Substitutions in a nanobody designed against Cmr5

The target is the CRISPR type III-B/RAMP module-associated protein Cmr5 from Thermoanaerobacteraceae.

Target sequence: MSDRESIKTTANDRAKFAYECVKKVCENQDEEFRKNYKSYSKKLMAMIKINGFGATLAFMKGSFQKKGGKAYKELYNNIDTWLKLRSCPVSSFYNNAEGRDMVEKVLSLESDSYRVITKEVMEFINWIRRFAEGMIMDD

Starting nanobody (VHH), numbered sequentially rather than by an antibody scheme: QLQLVESGGGLVQAGGSLRLSCTASGSTGFMGWFRQGPGKEREFVAYIIVRAGSTYYADSVKGRFTISRDNAKNTLYLQMNSLKSEDTAVYYCAADGRTDFSDLVWGKGTRVTVSS

Backbone model:
């Protein structure tokens, strides 16, 4: 009973925030930005699995000033914001981690915390991908 | 592999109701409805998280549409009440598996036309 209620609340909040992130992207006039956001949201899953979460964040951050970088910056900020929200299961230790930036915080985590936050981010990005695939059209 | 078949679309007068169905050929984790109106981009309508049973609705359909699922039949429903001309669209069912993080699978769509 309480497990079911708790699961609903957490899943709802993760999915709801992801929807709001993608809806904001859909409102942006820049078609290339929207298409890049969709494309990158799909690629992030594989990048995290292959290279790890910290390396993926470093890559994204290194891409901010390059062509297509606005979409990486938006995704980076979406993840950072989700990890800070009270409804995010890992926010207490993320907010207390050392570092001023997400990549610094993540690289400062001990192995168990790093694994837990990586799993949470994979769940969040999967919701971003679902909404981006559904709401951002390409030809 | 995973296949989705929608049904229940049709012509209905404003203020009327329709119920859409979407049957999945296998296990799903996410199931949802999207729609594309004439000359418009595809937009989100509603989804359900299969295991948790939680639901979400786009603001434009809240209070008028109800999403539900029959887990035994792998069938997703969309009850659409108080239909408006703005609801005219092709309605698409979308789903993915829970464990593989695969791309969304889409049905062929079912057309809903709301006449005034």

All structures and binding changes described here are computational predictions, with nothing measured in the lab.

The first design makes the substitution L104I in the nanobody. L104 rests against the target's R130 and E133 and forms a backbone hydrogen bond to E133. The predicted effect is negative, and the variant has no reliably modelled binding position. Isoleucine matches leucine in size but branches closer to the backbone, so shape may matter here. The starting nanobody remains the parent sequence, meaning the best design so far, on which each new substitution is made.

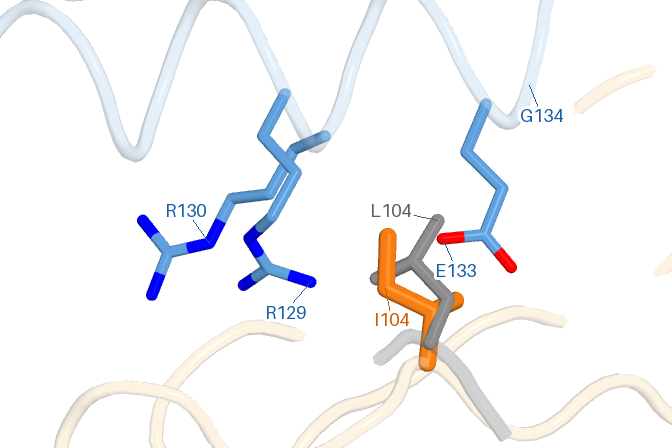
L104I beside target R129, R130, E133 and G134, with the old side chain in gray, the new one in orange and target residues in blue. Only one of the repeated predictions is pictured each time, with dashes for its possible hydrogen bonds; the description keeps to bonds found in a majority of the models.

Next, D100W replaces a binder aspartate that only grazes the target's K49. The predicted effect is positive. The tryptophan lies against target M45 and K49, and elsewhere binder Y56 picks up a contact with target Y19. A broad ring probably suits the methionine and the hydrocarbon stem of the lysine better than a short, charged side chain does. D100W joins the parent sequence.

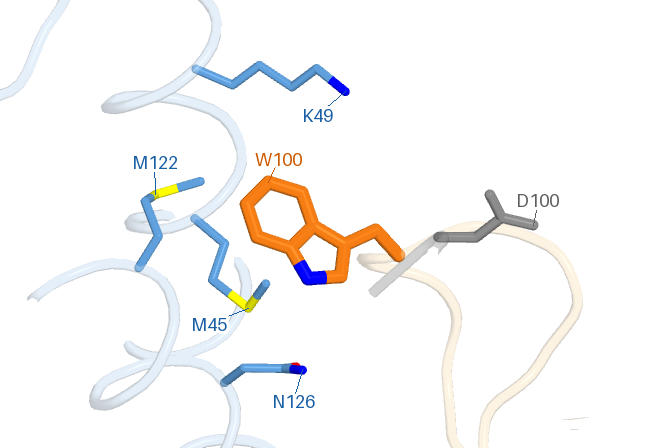
D100W with target M45, K49, M122 and N126.

L104Q puts a polar amide in place of the leucine that sits on target R130 and E133. This has a strongly negative predicted effect, and no dependable complex emerges. Although arginine and glutamate have charged tips, their stems are nonpolar, and leucine may cover those stems better than glutamine can.

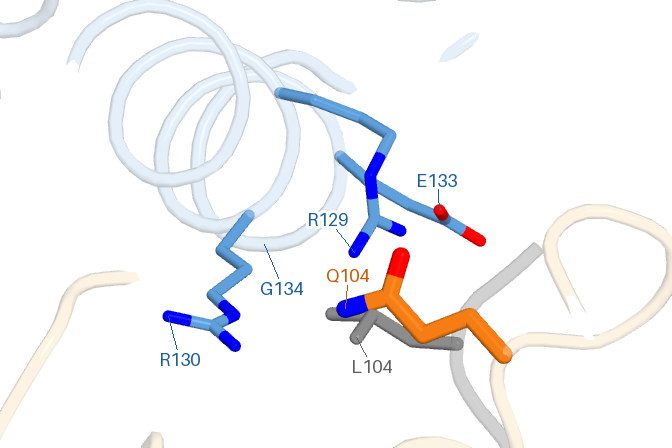
L104Q laid onto the earlier design's pose, near target R129, R130, E133 and G134.

Binder D96 forms salt bridges with the target's R129 and R130, and D96G removes its side chain altogether. The predicted effect is strongly negative. The variant cannot be placed on the target with confidence, most likely because the neighboring arginines lose their shared countercharge. Glycine may also loosen the start of the nanobody's third binding loop.

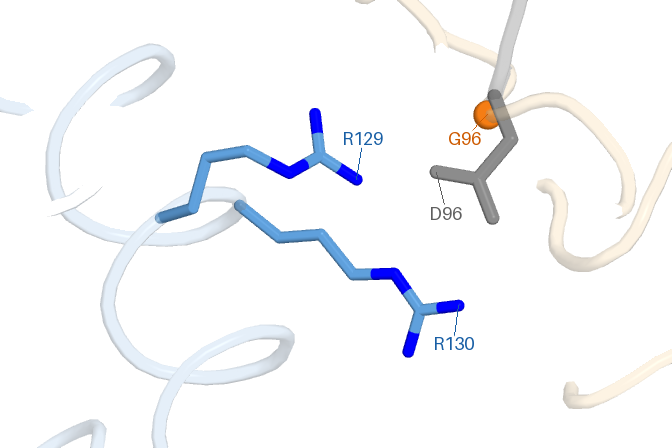
D96G superimposed on the earlier design's pose, with target R129 and R130.

Y47W enlarges a binder aromatic that nestles against target A15, W127 and F131. The result is a large negative predicted effect, with the binding arrangement left uncertain. One plausible reading is that tyrosine already fills the available space, and the wider indole cannot fit without disturbing its neighbors.

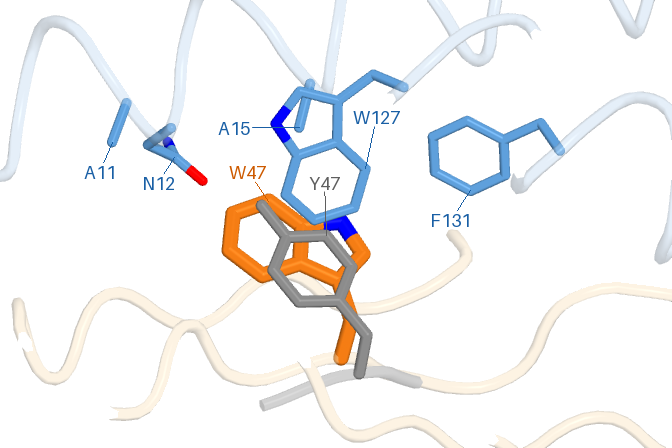
Y47W among target A11, N12, A15, W127 and F131.

F101Y adds a hydroxyl to the binder residue next to W100. F101 touches target M45 and K49 in the starting nanobody, but has no consistent target contact in the current parent sequence. Here the predicted effect is positive. Y101 settles against M45, and its more polar ring may be better suited to a partly exposed position, though no new hydrogen bond appears. The parent sequence now carries D100W and F101Y.

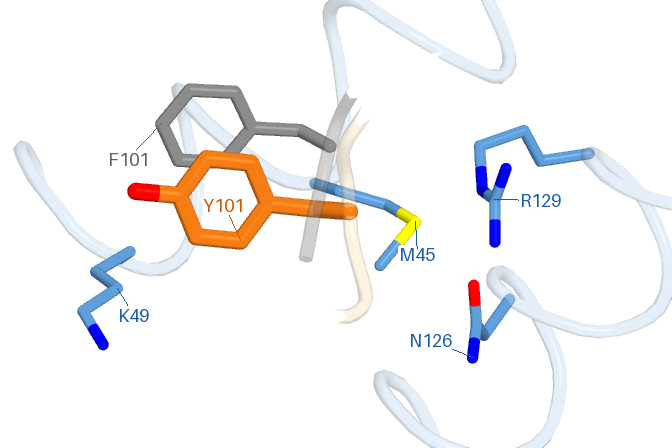
F101Y with target M45, K49, N126 and R129.

With L104R, a long, positively charged side chain replaces the leucine lying on target R130 and E133. The predicted effect is strongly negative, and the model gives no trustworthy complex. Arginine could in principle pair with E133, but it would also sit near the target's R129 and R130 and give up leucine's compact nonpolar shape.

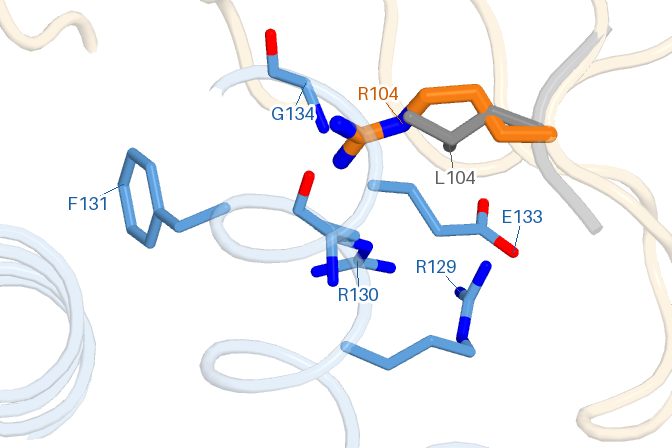
L104R laid onto the earlier design's pose, near target R129, R130, F131, E133 and G134.

L104D places the opposite charge at the same contact with target R130 and E133. This design also has a strongly negative predicted effect and no well-defined binding position. Since neither charge is tolerated, losing the leucine's fit is a likelier explanation than repulsion alone.

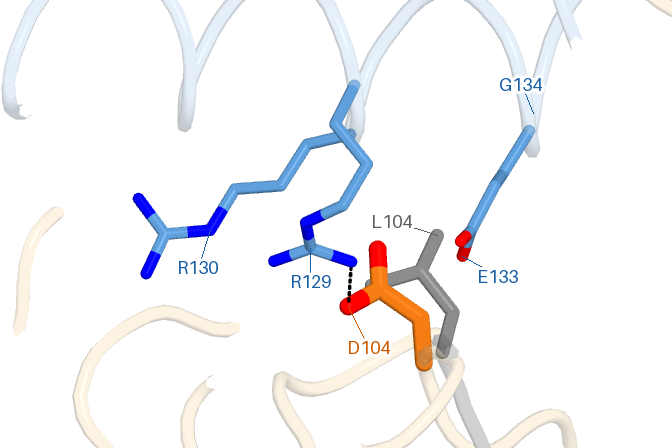
L104D beside target R129, R130, E133 and G134.

Binder S102 hydrogen bonds to target R129 through the backbone, and S102Y gives it a large aromatic side chain. The predicted effect is strongly negative. Y102 keeps that hydrogen bond, so the contacts do not explain the result. The ring might interfere with the loop's preferred shape, but that is a guess.

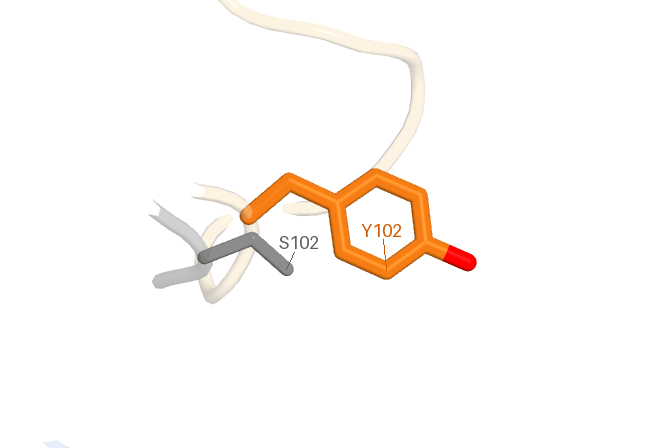
S102Y, with no target residue close enough to be drawn.

Y56Q exchanges a ring for a flexible amide where the binder leans on target K16 and Y19. A large negative predicted effect follows, and the nanobody's placement becomes unreliable. Tyrosine probably offers the lysine stem and the target's own ring a flat surface that glutamine cannot match.

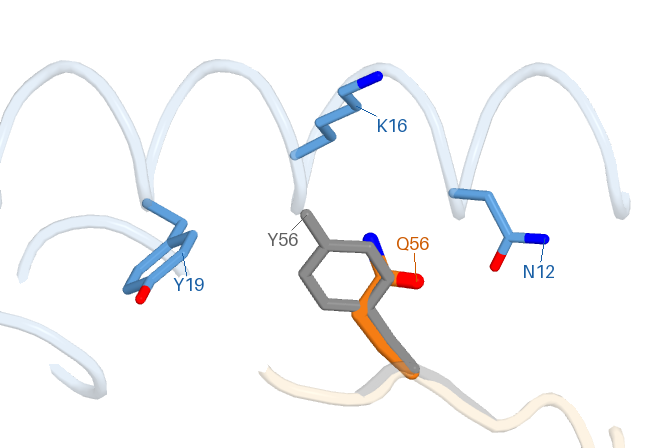
Y56Q superimposed on the earlier design's pose, with target N12, K16 and Y19.

S102E introduces an acid at the serine whose only target contact is the backbone hydrogen bond to R129. The predicted effect is roughly neutral. E102 retains the bond and gains no salt bridge with the arginine. The position apparently accepts a longer, flexible side chain without profiting from it, and the parent sequence keeps serine.

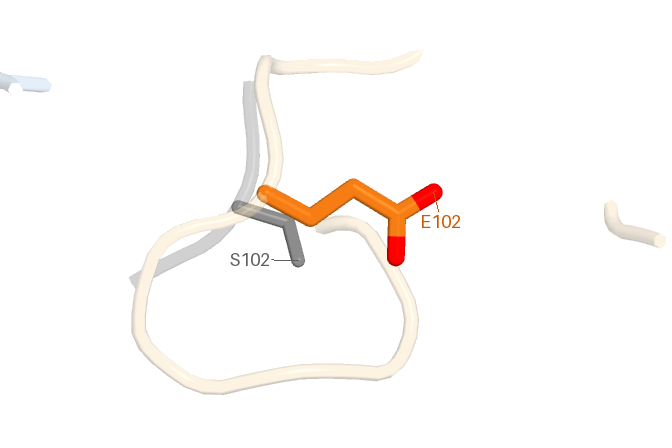
S102E, with no target residue near enough to appear.

In Y56M, methionine takes over from the tyrosine that contacts target K16 and Y19. The predicted effect is strongly negative, with no convincing bound arrangement. Taken with Y56Q, this suggests that the position depends on tyrosine's ring or hydroxyl, since flexible replacements fare poorly whether polar or hydrophobic.

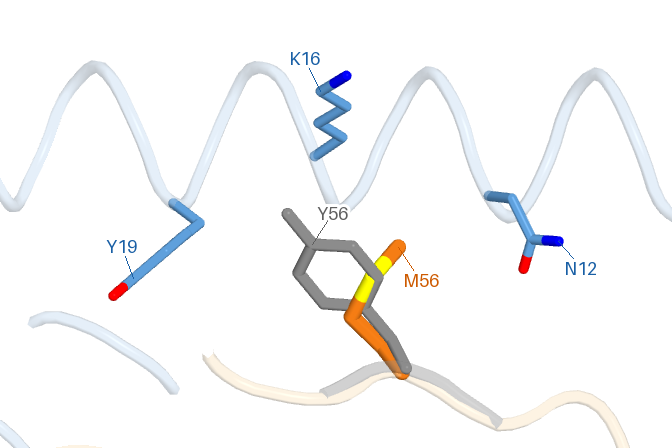
Y56M laid onto the earlier design's pose, with target N12, K16 and Y19.

A52S adds a hydroxyl to a binder alanine that just brushes target K8. Predicted binding is essentially unchanged. S52 makes no lasting contact with the target, and binder Y101 loses its contact with target M45 at no evident cost. Position 52 seems peripheral, and the substitution is not carried forward.

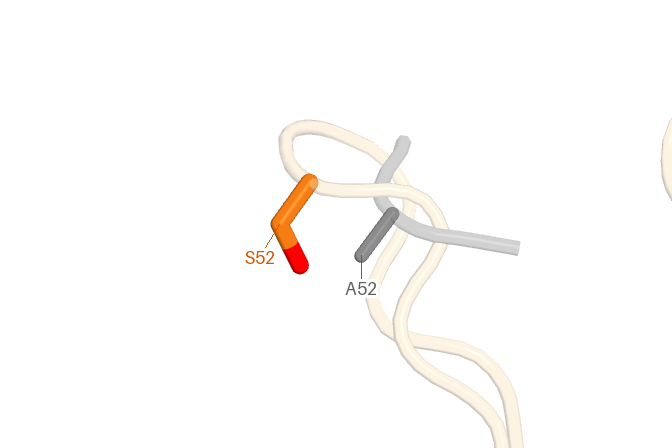
A52S, with no target residue within drawing distance.

L104E swaps the leucine against target R130 and E133 for glutamate, which reaches further than aspartate. Its predicted effect is strongly negative, and the complex is again poorly defined. Any attraction to R130 presumably fails to make up for lost nonpolar contact and a like charge beside E133.

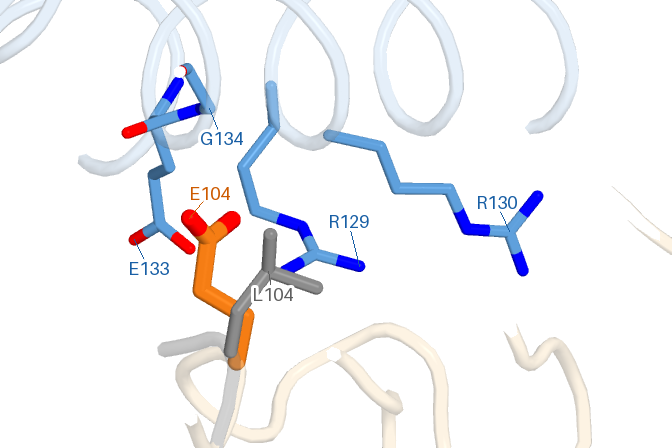
L104E superimposed on the earlier design's pose, near target R129, R130, E133 and G134.

G29E adds an acidic side chain in the nanobody's first binding loop, where the glycine has no regular contact with the target. The predicted effect is strongly positive. E29 only skims target R130, while binder W100 gains a contact with target E123. These small changes do not fully explain so large a gain. Longer-range attraction to R130 may contribute, as may a less flexible loop once glycine is gone. G29E joins D100W and F101Y in the parent sequence.

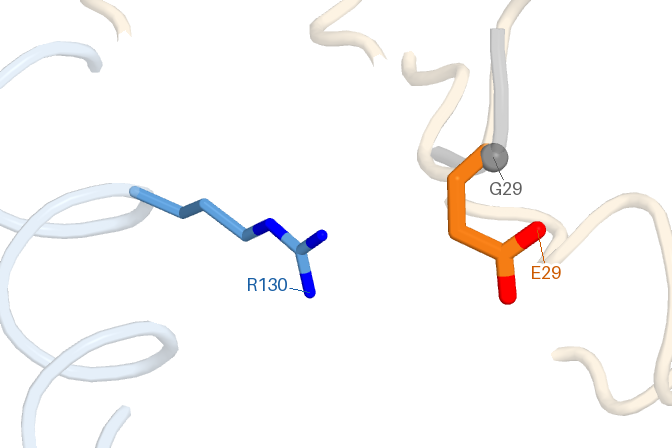
G29E with target R130.

The adjacent binder residue, F30, lies against target W127 and R130, and F30Y adds a hydroxyl to its ring. This time the predicted effect is negative. Y30 touches the same residues, so the contacts offer no clear cause. The hydroxyl may be awkward to accommodate in a spot that prefers a nonpolar ring.

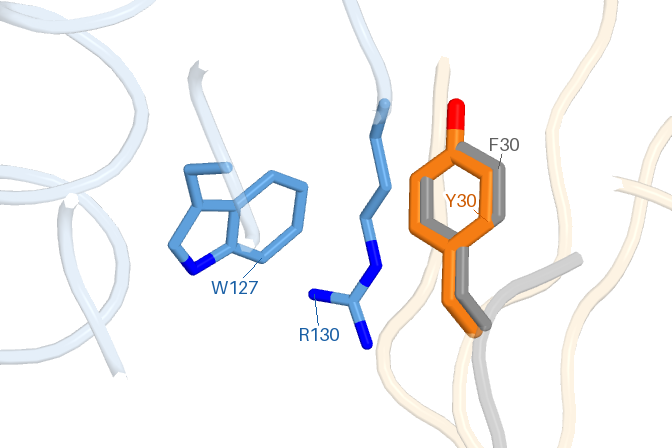
F30Y against target W127 and R130.

D96T puts a small, neutral, polar residue in place of the aspartate that pairs with target R129 and R130. The predicted effect is strongly negative, and no reliable binding position remains. Threonine lacks glycine's flexibility yet fares similarly, which points to the missing charge as the problem in both designs.

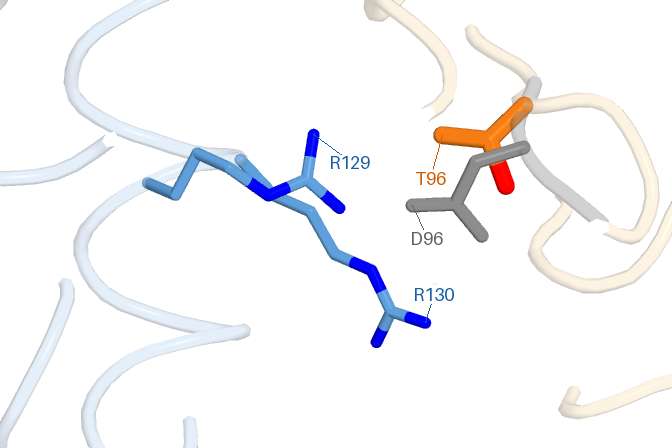
D96T with target R129 and R130.

F30D replaces the ring resting on target W127 and R130 with a short acid. The predicted effect is negative. D30 forms a salt bridge with R130 but no longer covers W127, and other contacts shift. Binder Y47 moves from target A15 and F131 to R130, binder Y56 picks up A15 and F131, and binder F44 loses target M135. The new charge pair apparently does not repay the loss of the ring and the rearrangement around it.

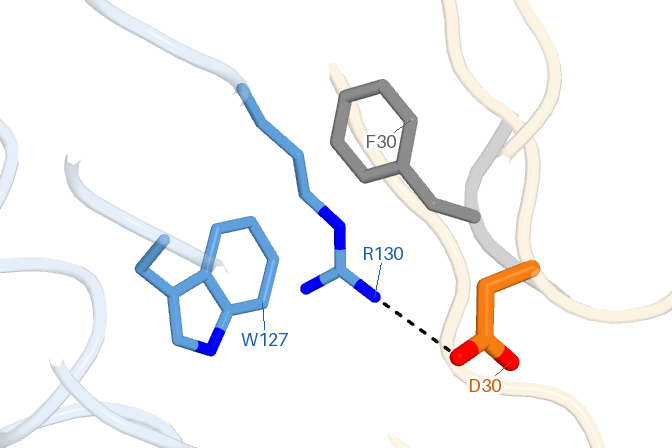
F30D with target W127 and R130.

The best design overall carries G29E, D100W and F101Y, and its predicted binding is far better than that of the starting nanobody. Its interface is modelled with confidence.

Final sequence: QLQLVESGGGLVQAGGSLRLSCTASGSTEFMGWFRQGPGKEREFVAYIIVRAGSTYYADSVKGRFTISRDNAKNTLYLQMNSLKSEDTAVYYCAADGRTWYSDLVWGKGTRVTVSS

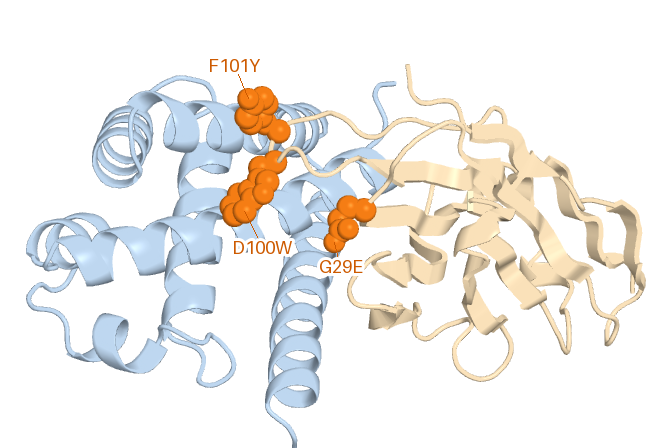
The whole final complex, with the target in pale blue, the binder in pale orange and side chains that differ from the start as orange spheres.

The predictions favor a binder that meets this mostly helical face of Cmr5 with well-placed acids and broad nonpolar contacts. At the target's R129 and R130, they favor aspartate at binder position 96 to pair with both arginines, and leucine at 104 to lie across R130 and E133. Every replacement tried for that leucine is unfavorable, isoleucine less so than the polar and charged ones. Glutamate is strongly preferred to glycine at binder position 29, near R130. Binder D103 also pairs with target K42, although no substitution tests its importance.

Around those charges, the predictions favor particular aromatics on the binder: phenylalanine at 30 against target W127 and R130, tyrosine at 47 against A15, W127 and F131 with a hydrogen bond to N12, and tyrosine at 56 against K16 and Y19. Tryptophan at 100 and tyrosine at 101 extend the interface, with the first reaching target M45, M122 and E123 in the final model and the second touching K49. Binder F34, Q36, R42, F44 and W106, which are never varied, together cover the target's Y19 and much of the stretch from F131 to M137.

The changes to avoid, on these predictions, are removing the charge at binder position 96, putting polarity or charge at 104, trading the rings at 30 or 56 for nonaromatic side chains, and adding aromatic bulk at 47 or 102. Even conservative substitutions need checking in place, since the same added hydroxyl has a positive predicted effect at position 101 and a negative one at position 30.